Substitutions in a minibinder against transcription elongation factor GreAB

The binder covered a patch of transcription elongation factor GreAB from Ignavibacteriota where beta strands met several loops and a short piece of helix. Aromatic and aliphatic side chains lined this surface, with charged and polar groups among them. All structures and outcomes described here were computed by a model, and none was measured in an experiment.

Target sequence: MTDKTIYITEEDRIKLKKLVTYSGGYRFFDKKTLGELKIEIERAKVIKNKESIDGIITMNSKVRLKDLDSGLEFTYTLVYPDKANISENRISILAPIGTAILGYKTGEIIEWIVPAGKRRLEVIEVMHPELSEQDNN

Starting binder sequence: SKEIDELIKLLNEFREAIRKKDYKKQEELKEKIVEAFEKAIKNADKKIAKKLLKLMYDFISASNAPDLTEKMPDEVIKKLKEIKALQ

Computed backbone of the complex, before any changes:
Amino acid sequence: MTDKTIYITEEDRIKLKKLVTYSGGYRFFDKKTLGELKIEIERAKVIKNKESIDGIITMNSKVRLKDLDSGLEFTYTLVYPDKANISENRISILAPIGTAILGYKTGEIIEWIVPAGKRRLEVIEVMHPELSEQDNN
Amino acid sequence: SKEIDELIKLLNEFREAIRKKDYKKQEELKEKIVEAFEKAIKNADKKIAKKLLKLMYDFISASNAPDLTEKMPDEVIKKLKEIKALQ
């Protein structure tokens, strides 16, 4: 059995646990996707320093992805639901693509099944605010 | 373009399926809409294709949301018309 291990900060682990617990009880969830996210949070490894997350998609990561069918790239920033704004490319962790990409690294291929079939995305680049600060200043 | 017009047609059908709470039809249309997006992306120049690709992924995410309403297909249609106007 092959399982994905995600890496998150202790702060994000606490926030994600609360989010999954309370949001799953209300309206804004795909029950299957929320269940998978809960399992990943329970198995998560706690990040001790920023070097440990280099190239790994975590909360607040800006991620460039390549759609392998088209060869075209697009970018999302992975955020908590209260910060979501599609027009600014901020996608909620509770949205299907958000839950699918959490914990993957640069170079990995993400396969997920949607109603129209399997989608394959390659992680091209992951930027964290602190890890890329010198370029963004 | 002919591909964007087909997308708009399918999204109008999707709005109707939402209004009627026809869940089987909604699922059938999601597949057709994604396939129509893929065709439109393939046939468009790079600038338009990137906009369509982003809109396709926005659609996939929103169409599976528990709070799906008729507003969502209307918003996608609006963006498709804006993309069509760039051609």
């Amino acid at each position: 059995m092959t399982d994905k291990t995600i890496y998150i900060t202790e702060e994000d682990r606490i926030k994600l646990k609360k989010l999954v617990t309370y949001s799953g009880g209300y309206r804004f969830f795909d029950k299957k996707t929320l269940g998978e996210l809960k399992i990943e949070i329970e198995r998560a490894k706690v990040i001790k320093n920023k070097e440990s997350i280099d190239g790994i998609i975590t909360m607040n990561s800006k991620v460039r992805l390549k759609d392998l069918d088209s060869g075209l790239e697009f970018t999302y920033t992975l955020v908590y639901p209260d910060k979501a704004n599609i027009s600014e490319n901020r996608i909620s962790i509770l949205a299907p693509i958000g839950t699918a990409i959490l914990g993957y690294k640069t170079g990995e291929i993400i396969e997920w099944i949607v109603p129209a079939g399997k989608r394959r995305l390659e992680v091209i680049e992951v930027m964290h605010p602190e890890l890329s600060e010198q370029d963004n200043n | 373009s002919k591909e964007i017009d087909e997308l708009i047609k399918l999204l109008n059908e999707f709005r109707e399926a939402i209004r009627k709470k026809d869940y089987k039809k909604q699922e059938e249309l999601k597949e057709k809409i994604v396939e129509a997006f893929e065709k439109a992306i393939k046939n468009a120049d790079k600038k338009i294709a990137k906009k369509l690709l982003k809109l396709m992924y926005d659609f996939i995410s929103a169409s599976n949301a528990p709070d799906l309403t008729e507003k969502m297909p209307d918003e996608v249609i609006k963006k498709l018309k804006e993309i069509k106007a760039l051609q």

The starting design was a helical minibinder of 87 residues. Its third helix lay across the target's strands, its second helix reached the target's P115, A116 and R119, and the loop after the third helix met the target's F29 and P96. Each variant carried one substitution in the binder and was compared with the baseline, the best design up to that point.

Variant 1. The substitution was Y to F at position 57, in the third helix. The tyrosine had hydrogen-bonded to target D67 and R119 and rested against D67, F74, W112 and L121. Computed binding went down. The model could not place the variant reliably on the target. Phenylalanine lacks only the hydroxyl, which suggested that the hydrogen bonds to the charged pair mattered.

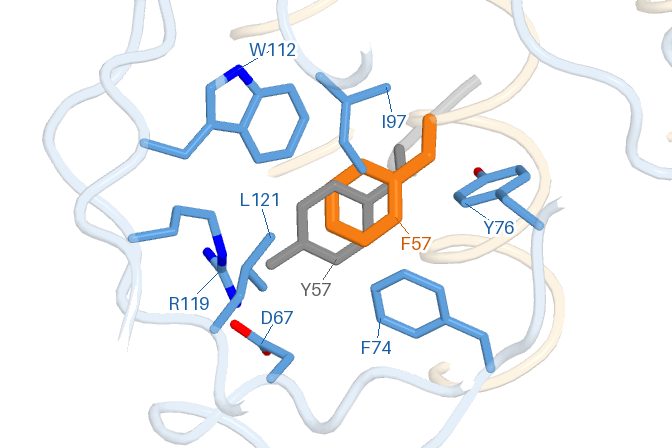
Y to F at position 57 near target D67, F74, W112 and R119, with the old side chain gray, the new one orange and target residues blue. Throughout, dashed lines are the polar contacts of just the one model drawn; some don't hold up in repeat predictions, and the text doesn't count them.

Variant 2. Y to H at position 57 replaced the same tyrosine, with its links to target D67 and R119. The predicted effect was strongly negative. No dependable binding arrangement emerged. Histidine can form hydrogen bonds, but its smaller, more polar ring probably neither reached the charged pair nor suited the hydrophobic surroundings.

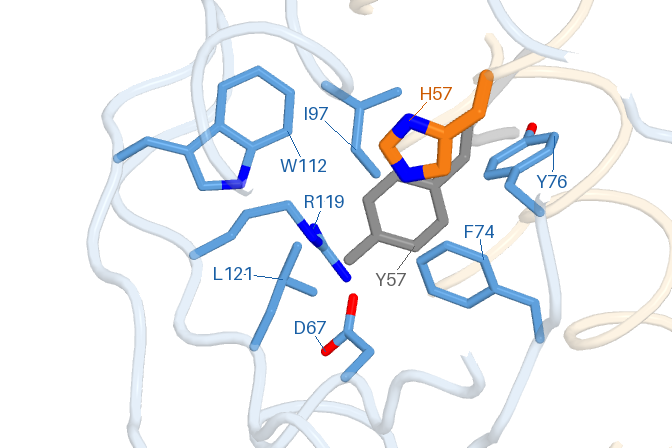
Y to H at position 57, with target D67, F74, W112 and R119.

Variant 3. E to Y at position 75, in the fourth helix, replaced a glutamate that had no consistent contact with the target. The substitution was predicted to boost binding, and it entered the baseline. The tyrosine lay against target I86 and S87, although binder P66 lost contact with target F29. The ring probably helped by covering the hydrophobic I86 on this loop.

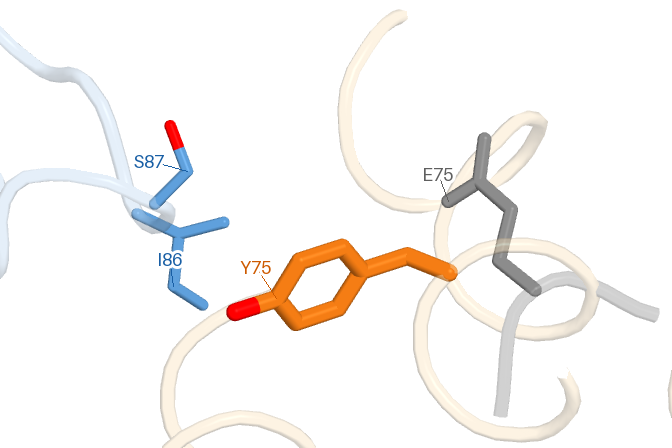
E to Y at position 75, with target I86 and S87.

Variant 4. L to P at position 68 altered the loop after the third helix, where the leucine had made no lasting target contact. By the model, this variant was less likely to bind. The proline made none either, so contacts did not explain the result. Its rigid backbone may have disturbed the loop.

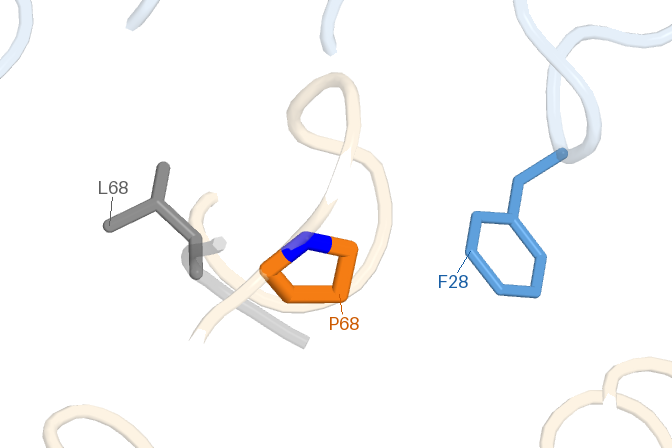
L to P at position 68, with target F28.

Variant 5. S to N at position 61, in the third helix, lengthened a side chain that had only grazed target Y76, I91, A95, P96 and I97. Computed binding stayed about level, and the baseline kept its serine. The asparagine met target I91, A95 and I97 and hydrogen-bonded to the I97 backbone, but these contacts brought no clear predicted gain.

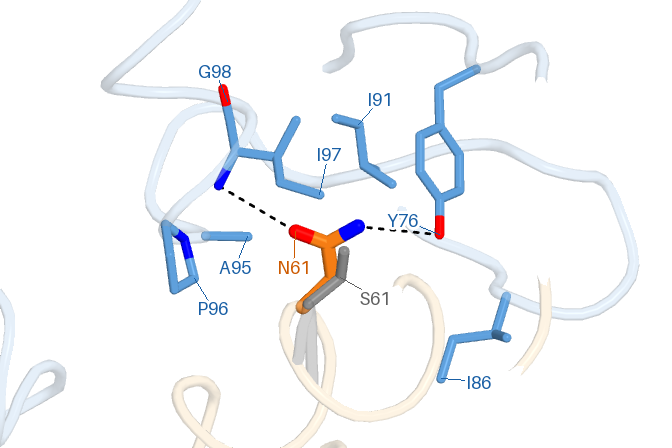
S to N at position 61, with target I91, A95, P96 and I97.

Variant 6. K to R at position 54, in the third helix, replaced a lysine that leaned on target Y76 and N89 and hydrogen-bonded to N89. The variant was expected to be a weaker binder. Arginine kept those contacts and added hydrogen bonds to the target backbone at T75 and I86. However, binder K46 left target L72, and binder Y57 lost a backbone hydrogen bond with target Y76. The bulkier group may have nudged the helix out of place.

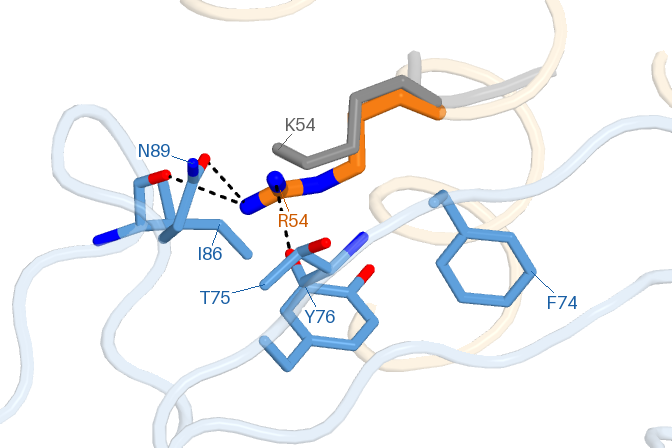
K to R at position 54, with target T75, Y76, I86 and N89.

Variant 7. Y to W at position 57 enlarged the ring. In this baseline the tyrosine hydrogen-bonded to target D67 and R119, touched D67, F74, Y76 and W112, and shared a backbone hydrogen bond with Y76. The substitution was predicted to diminish binding. Tryptophan still bonded to D67 and Y76 and touched target F74, I97, V114, R119 and L121, but the R119 hydrogen bond was gone, as was binder K46's contact with target L72. More hydrophobic surface apparently could not replace the hydroxyl's bridge between the charges.

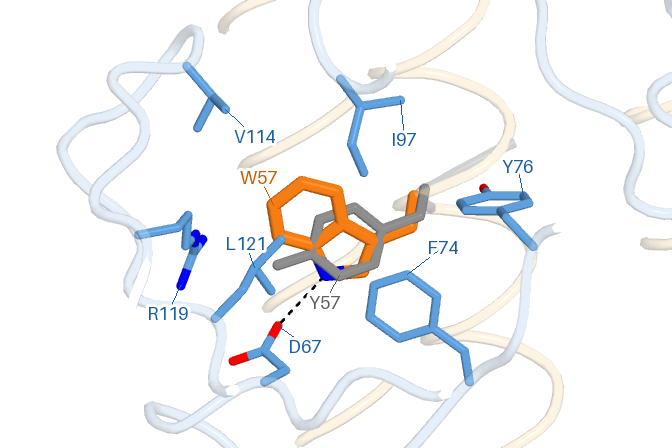
Y to W at position 57, with target D67, F74, I97, V114 and R119.

Variant 8. I to R at position 41, in the second helix, replaced an isoleucine that only brushed target S70 and L72. The predicted effect was neutral, and the baseline stood. Arginine rested against S70 without forming a salt bridge, probably too peripheral a contact to matter.

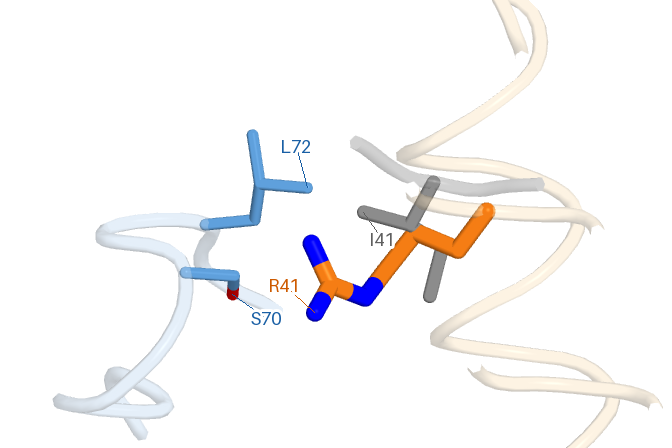
I to R at position 41, with target S70 and L72.

Variant 9. N to H at position 64 changed a loop residue in glancing contact with target Y26, F28, F29, L94 and P96. The variant was about as likely to bind, by the model, and was not retained. Histidine merely skimmed F28 and F29, so one loose fit seemed to have replaced another.

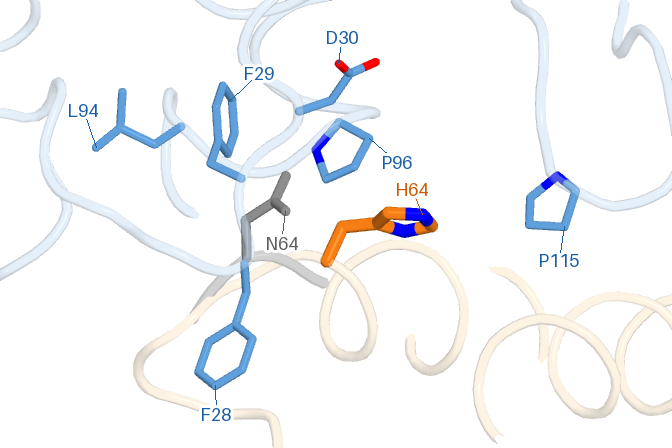
N to H at position 64, with target F28, F29, L94 and P96.

Variant 10. L to K at position 53, in the third helix, replaced a leucine nestled against target D67, L72 and F74. Computed binding went down sharply. The model found no trustworthy placement for the binder. Although D67 offered an opposite charge, burying a lysine beside L72 and F74 was probably too costly.

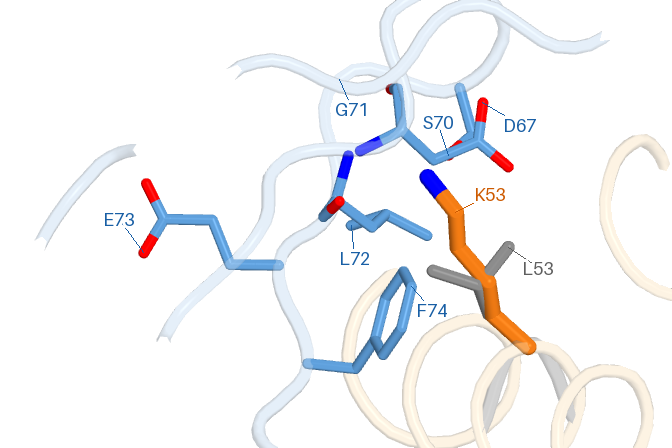
L to K at position 53, with the variant laid onto the earlier design's pose near target D67, L72 and F74.

Variant 11. Y to F at position 57 was tried on the baseline carrying binder Y75, again removing the hydroxyl that bonded to target D67 and R119. The predicted effect was negative. This time the ring could be located, against target D67, F74, Y76, W112, R119 and L121, and binder I60 gained contact with target P115. The tyrosine's hydrogen bonds were absent, which supported the inference that filling the site was not enough.

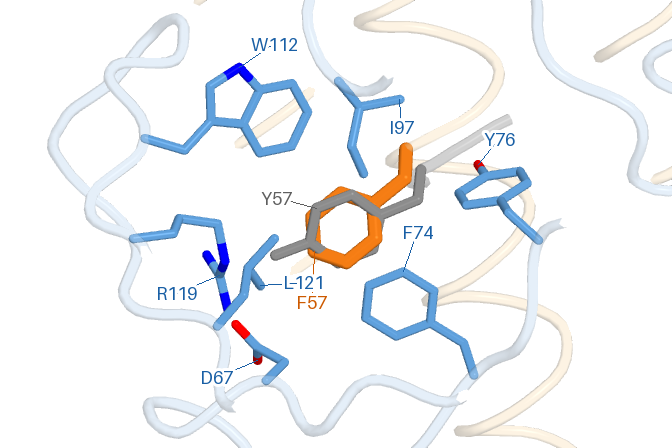
Y to F at position 57, with target D67, F74, Y76, W112 and R119.

Variant 12. Y to S at position 57 kept a hydroxyl but removed the ring that had lain against target F74, Y76 and W112. A much weaker binder was expected. Its position on the target was left uncertain. Serine was presumably too short to fill the site or to carry its hydroxyl to target D67 and R119.

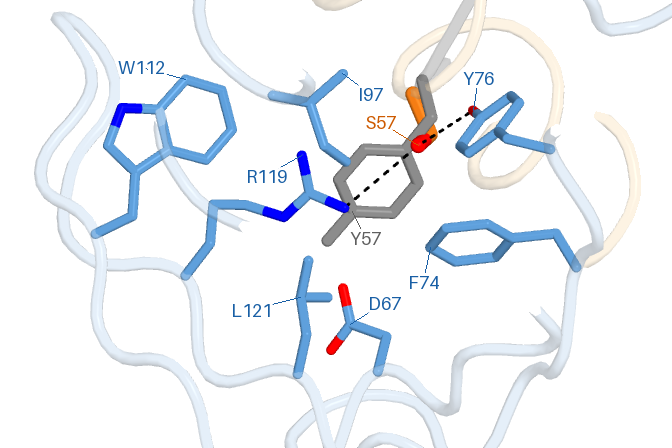
Y to S at position 57, with target D67, F74, W112 and R119.

Variant 13. L to F at position 53 put an aromatic ring where leucine had met target D67, L72 and F74. The model judged the variant less likely to bind. Phenylalanine touched target S70 and L72 but not D67 or F74. Binder S61 gained a hydrogen bond to target Y76, while binder K46 and K54 lost contact with target L72 and Y76, respectively. The ring seemed too bulky for the leucine's place.

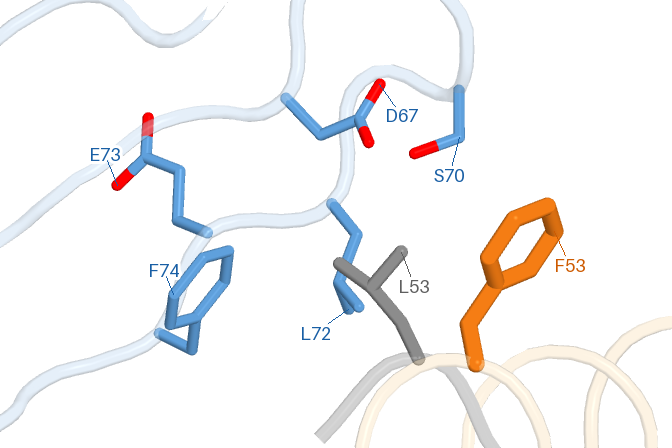
L to F at position 53, with target D67, S70, L72 and F74.

Variant 14. V replaced K at position 54, where the lysine had lain along target Y76 and hydrogen-bonded to N89. This was predicted to diminish binding greatly. The model settled on no reliable complex. Valine is short, has no side-chain hydrogen-bond donor and is less comfortable in helices. Together with the arginine result, this suggested a need for a long, slender chain with a polar tip.

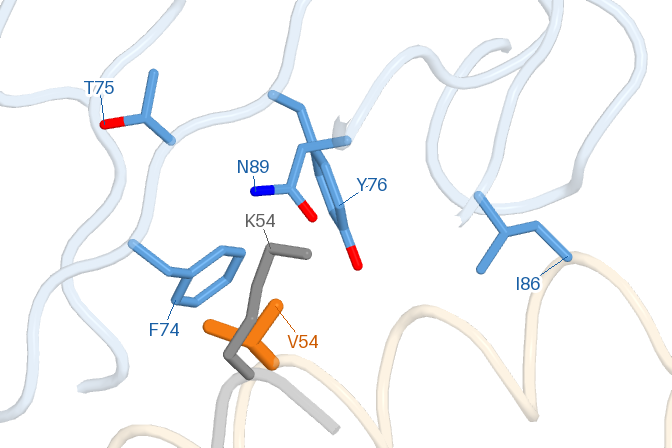
K to V at position 54, with target Y76, I86 and N89.

Variant 15. L to P at position 53 replaced the leucine that adjoined target D67, L72 and F74. Computed binding went down steeply. Proline only grazed target D67, S70 and R119, and the interface shifted. Binder K30, V34 and E38 picked up target F28, F29 and A116, respectively, while binder V34 left target A116, K46 left L72 and Y57 no longer rested against D67. Proline probably distorted the helix as well as removing the leucine's fit.

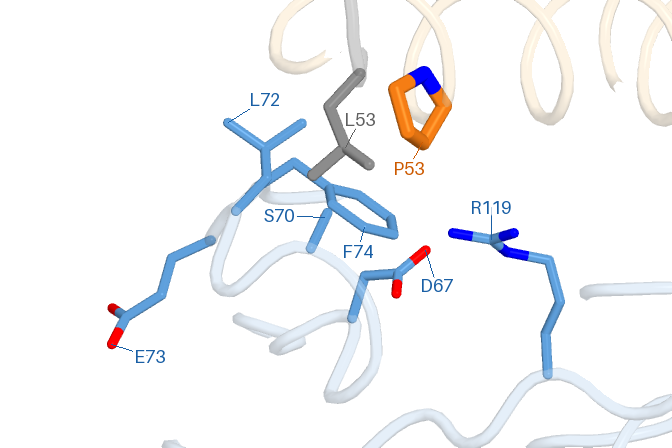
L to P at position 53, with target D67, S70, L72, F74 and R119.

Variant 16. E to Y at position 31, in the second helix, replaced a glutamate lying against target P115 and A116. The variant was expected to be a weaker binder. Tyrosine touched the same residues, so the contacts offered no explanation.

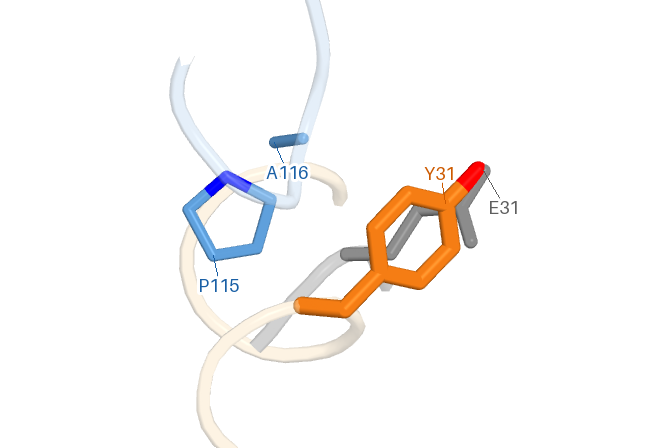
E to Y at position 31, with target P115 and A116.

Variant 17. A to F at position 62, in the third helix, enlarged a residue that had no regular contact with the target. Computed binding went up, and the phenylalanine joined Y75 in the baseline. The ring reached target N85, I86 and I91. It probably filled space beside the isoleucines that alanine had left empty.

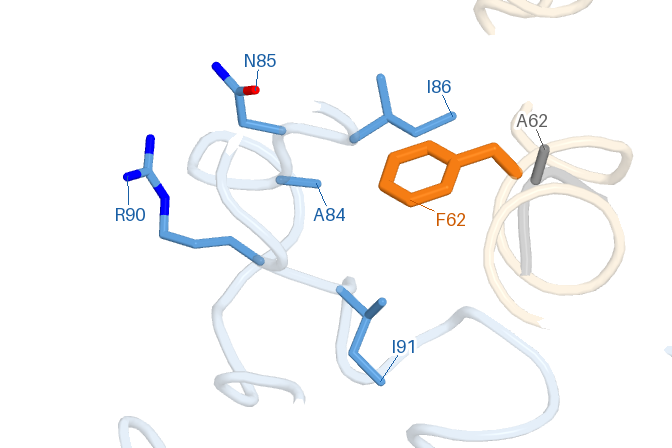
A to F at position 62, with target N85, I86 and I91.

Variant 18. Y to E at position 75 restored the original glutamate in place of the ring lying on target I86 and S87. By the model, the variant was far less likely to bind. Glutamate touched I86 and hydrogen-bonded to S87, and binder K79 bonded to the target's I86 backbone, but binder F62 lost target N85. These polar contacts apparently made a poor exchange for aromatic cover of the loop.

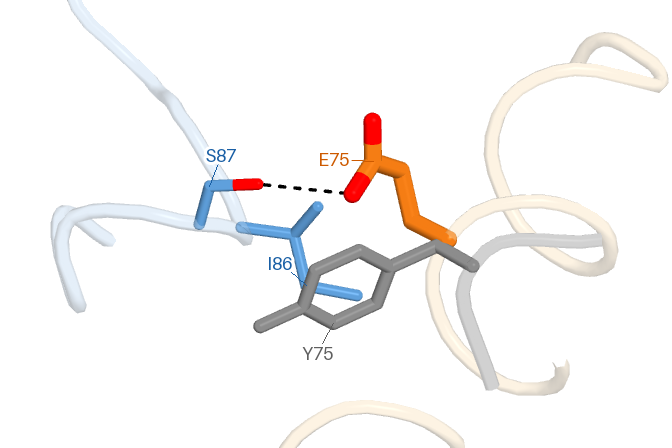
Y to E at position 75, with target I86 and S87.

Variant 19. S to N at position 61 was tried with binder F62 now next door. The serine still only brushed target Y76, I91, A95, P96 and I97. The predicted effect was strongly positive, and the substitution was kept. Asparagine fitted against target I91, I97 and W112 and hydrogen-bonded to the I97 backbone. Binder E38 gained target A116, and binder K54 and Y57 gained target L72, while binder K46 lost L72 and L53 lost D67 and F74. This baseline differed from that of variant 5 only by F62, so the ring may have seated the helix where asparagine could help.

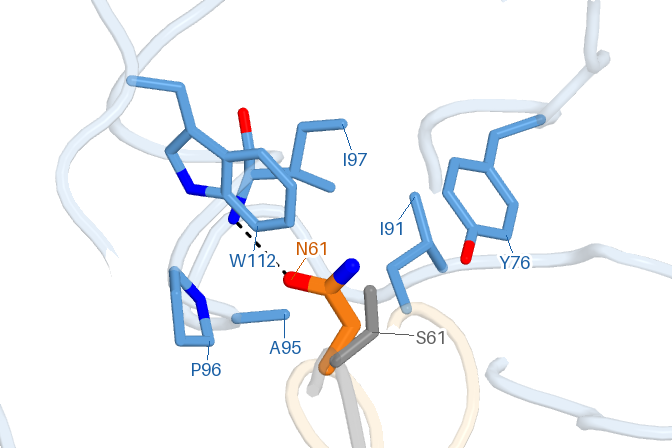
S to N at position 61, with target I91, I97 and W112.

Variant 19 was the best design overall. It carried N61, F62 and Y75, was expected to be a much stronger binder than the starting design, and had a confidently modelled interface.

Final binder sequence: SKEIDELIKLLNEFREAIRKKDYKKQEELKEKIVEAFEKAIKNADKKIAKKLLKLMYDFINFSNAPDLTEKMPDYVIKKLKEIKALQ

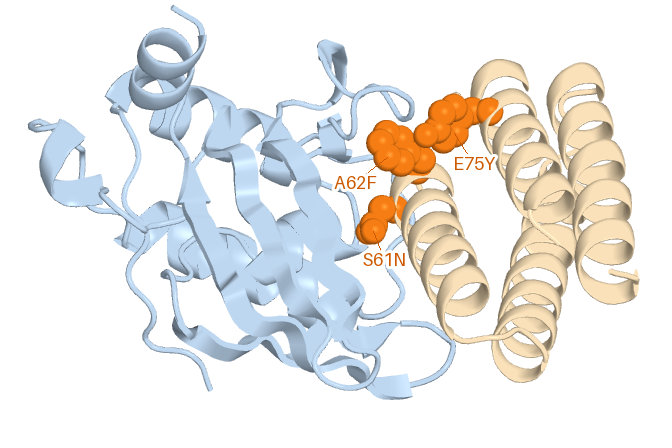
The whole final complex, with the target pale blue, the binder pale orange and the side chains that differ from the start as orange spheres.

Against this target, the predictions favored an interface built on the binder's third helix. Position 57 called for tyrosine, with its ring against target F74 and W112 and its hydroxyl bridging D67 and R119. Leucine at position 53, beside target L72, and lysine at position 54, bonded to target N89, outperformed every replacement tried. Aromatic rings at positions 62 and 75 suited the target loop around I86. With F62 present, asparagine was favored at position 61, where it reached the backbone of target I97.

In the final model, binder D58 also hydrogen-bonded to target Y76, I60 met target F29, P96 and V114, and E27 and E38 formed salt bridges with target R27 and R119, though none of these positions was varied. The binder loop from N64 to P66 lay against target Y26.

The predictions argued against replacing binder Y57, against lysine or an aromatic ring at position 53, and against arginine or valine at position 54. They also disfavored proline at positions 53 and 68, tyrosine at position 31 and glutamate at position 75. The substitutions at positions 41 and 64 made little predicted difference. Added hydrogen bonds did not by themselves ensure better computed binding, and the value of a side chain could depend on its neighbor.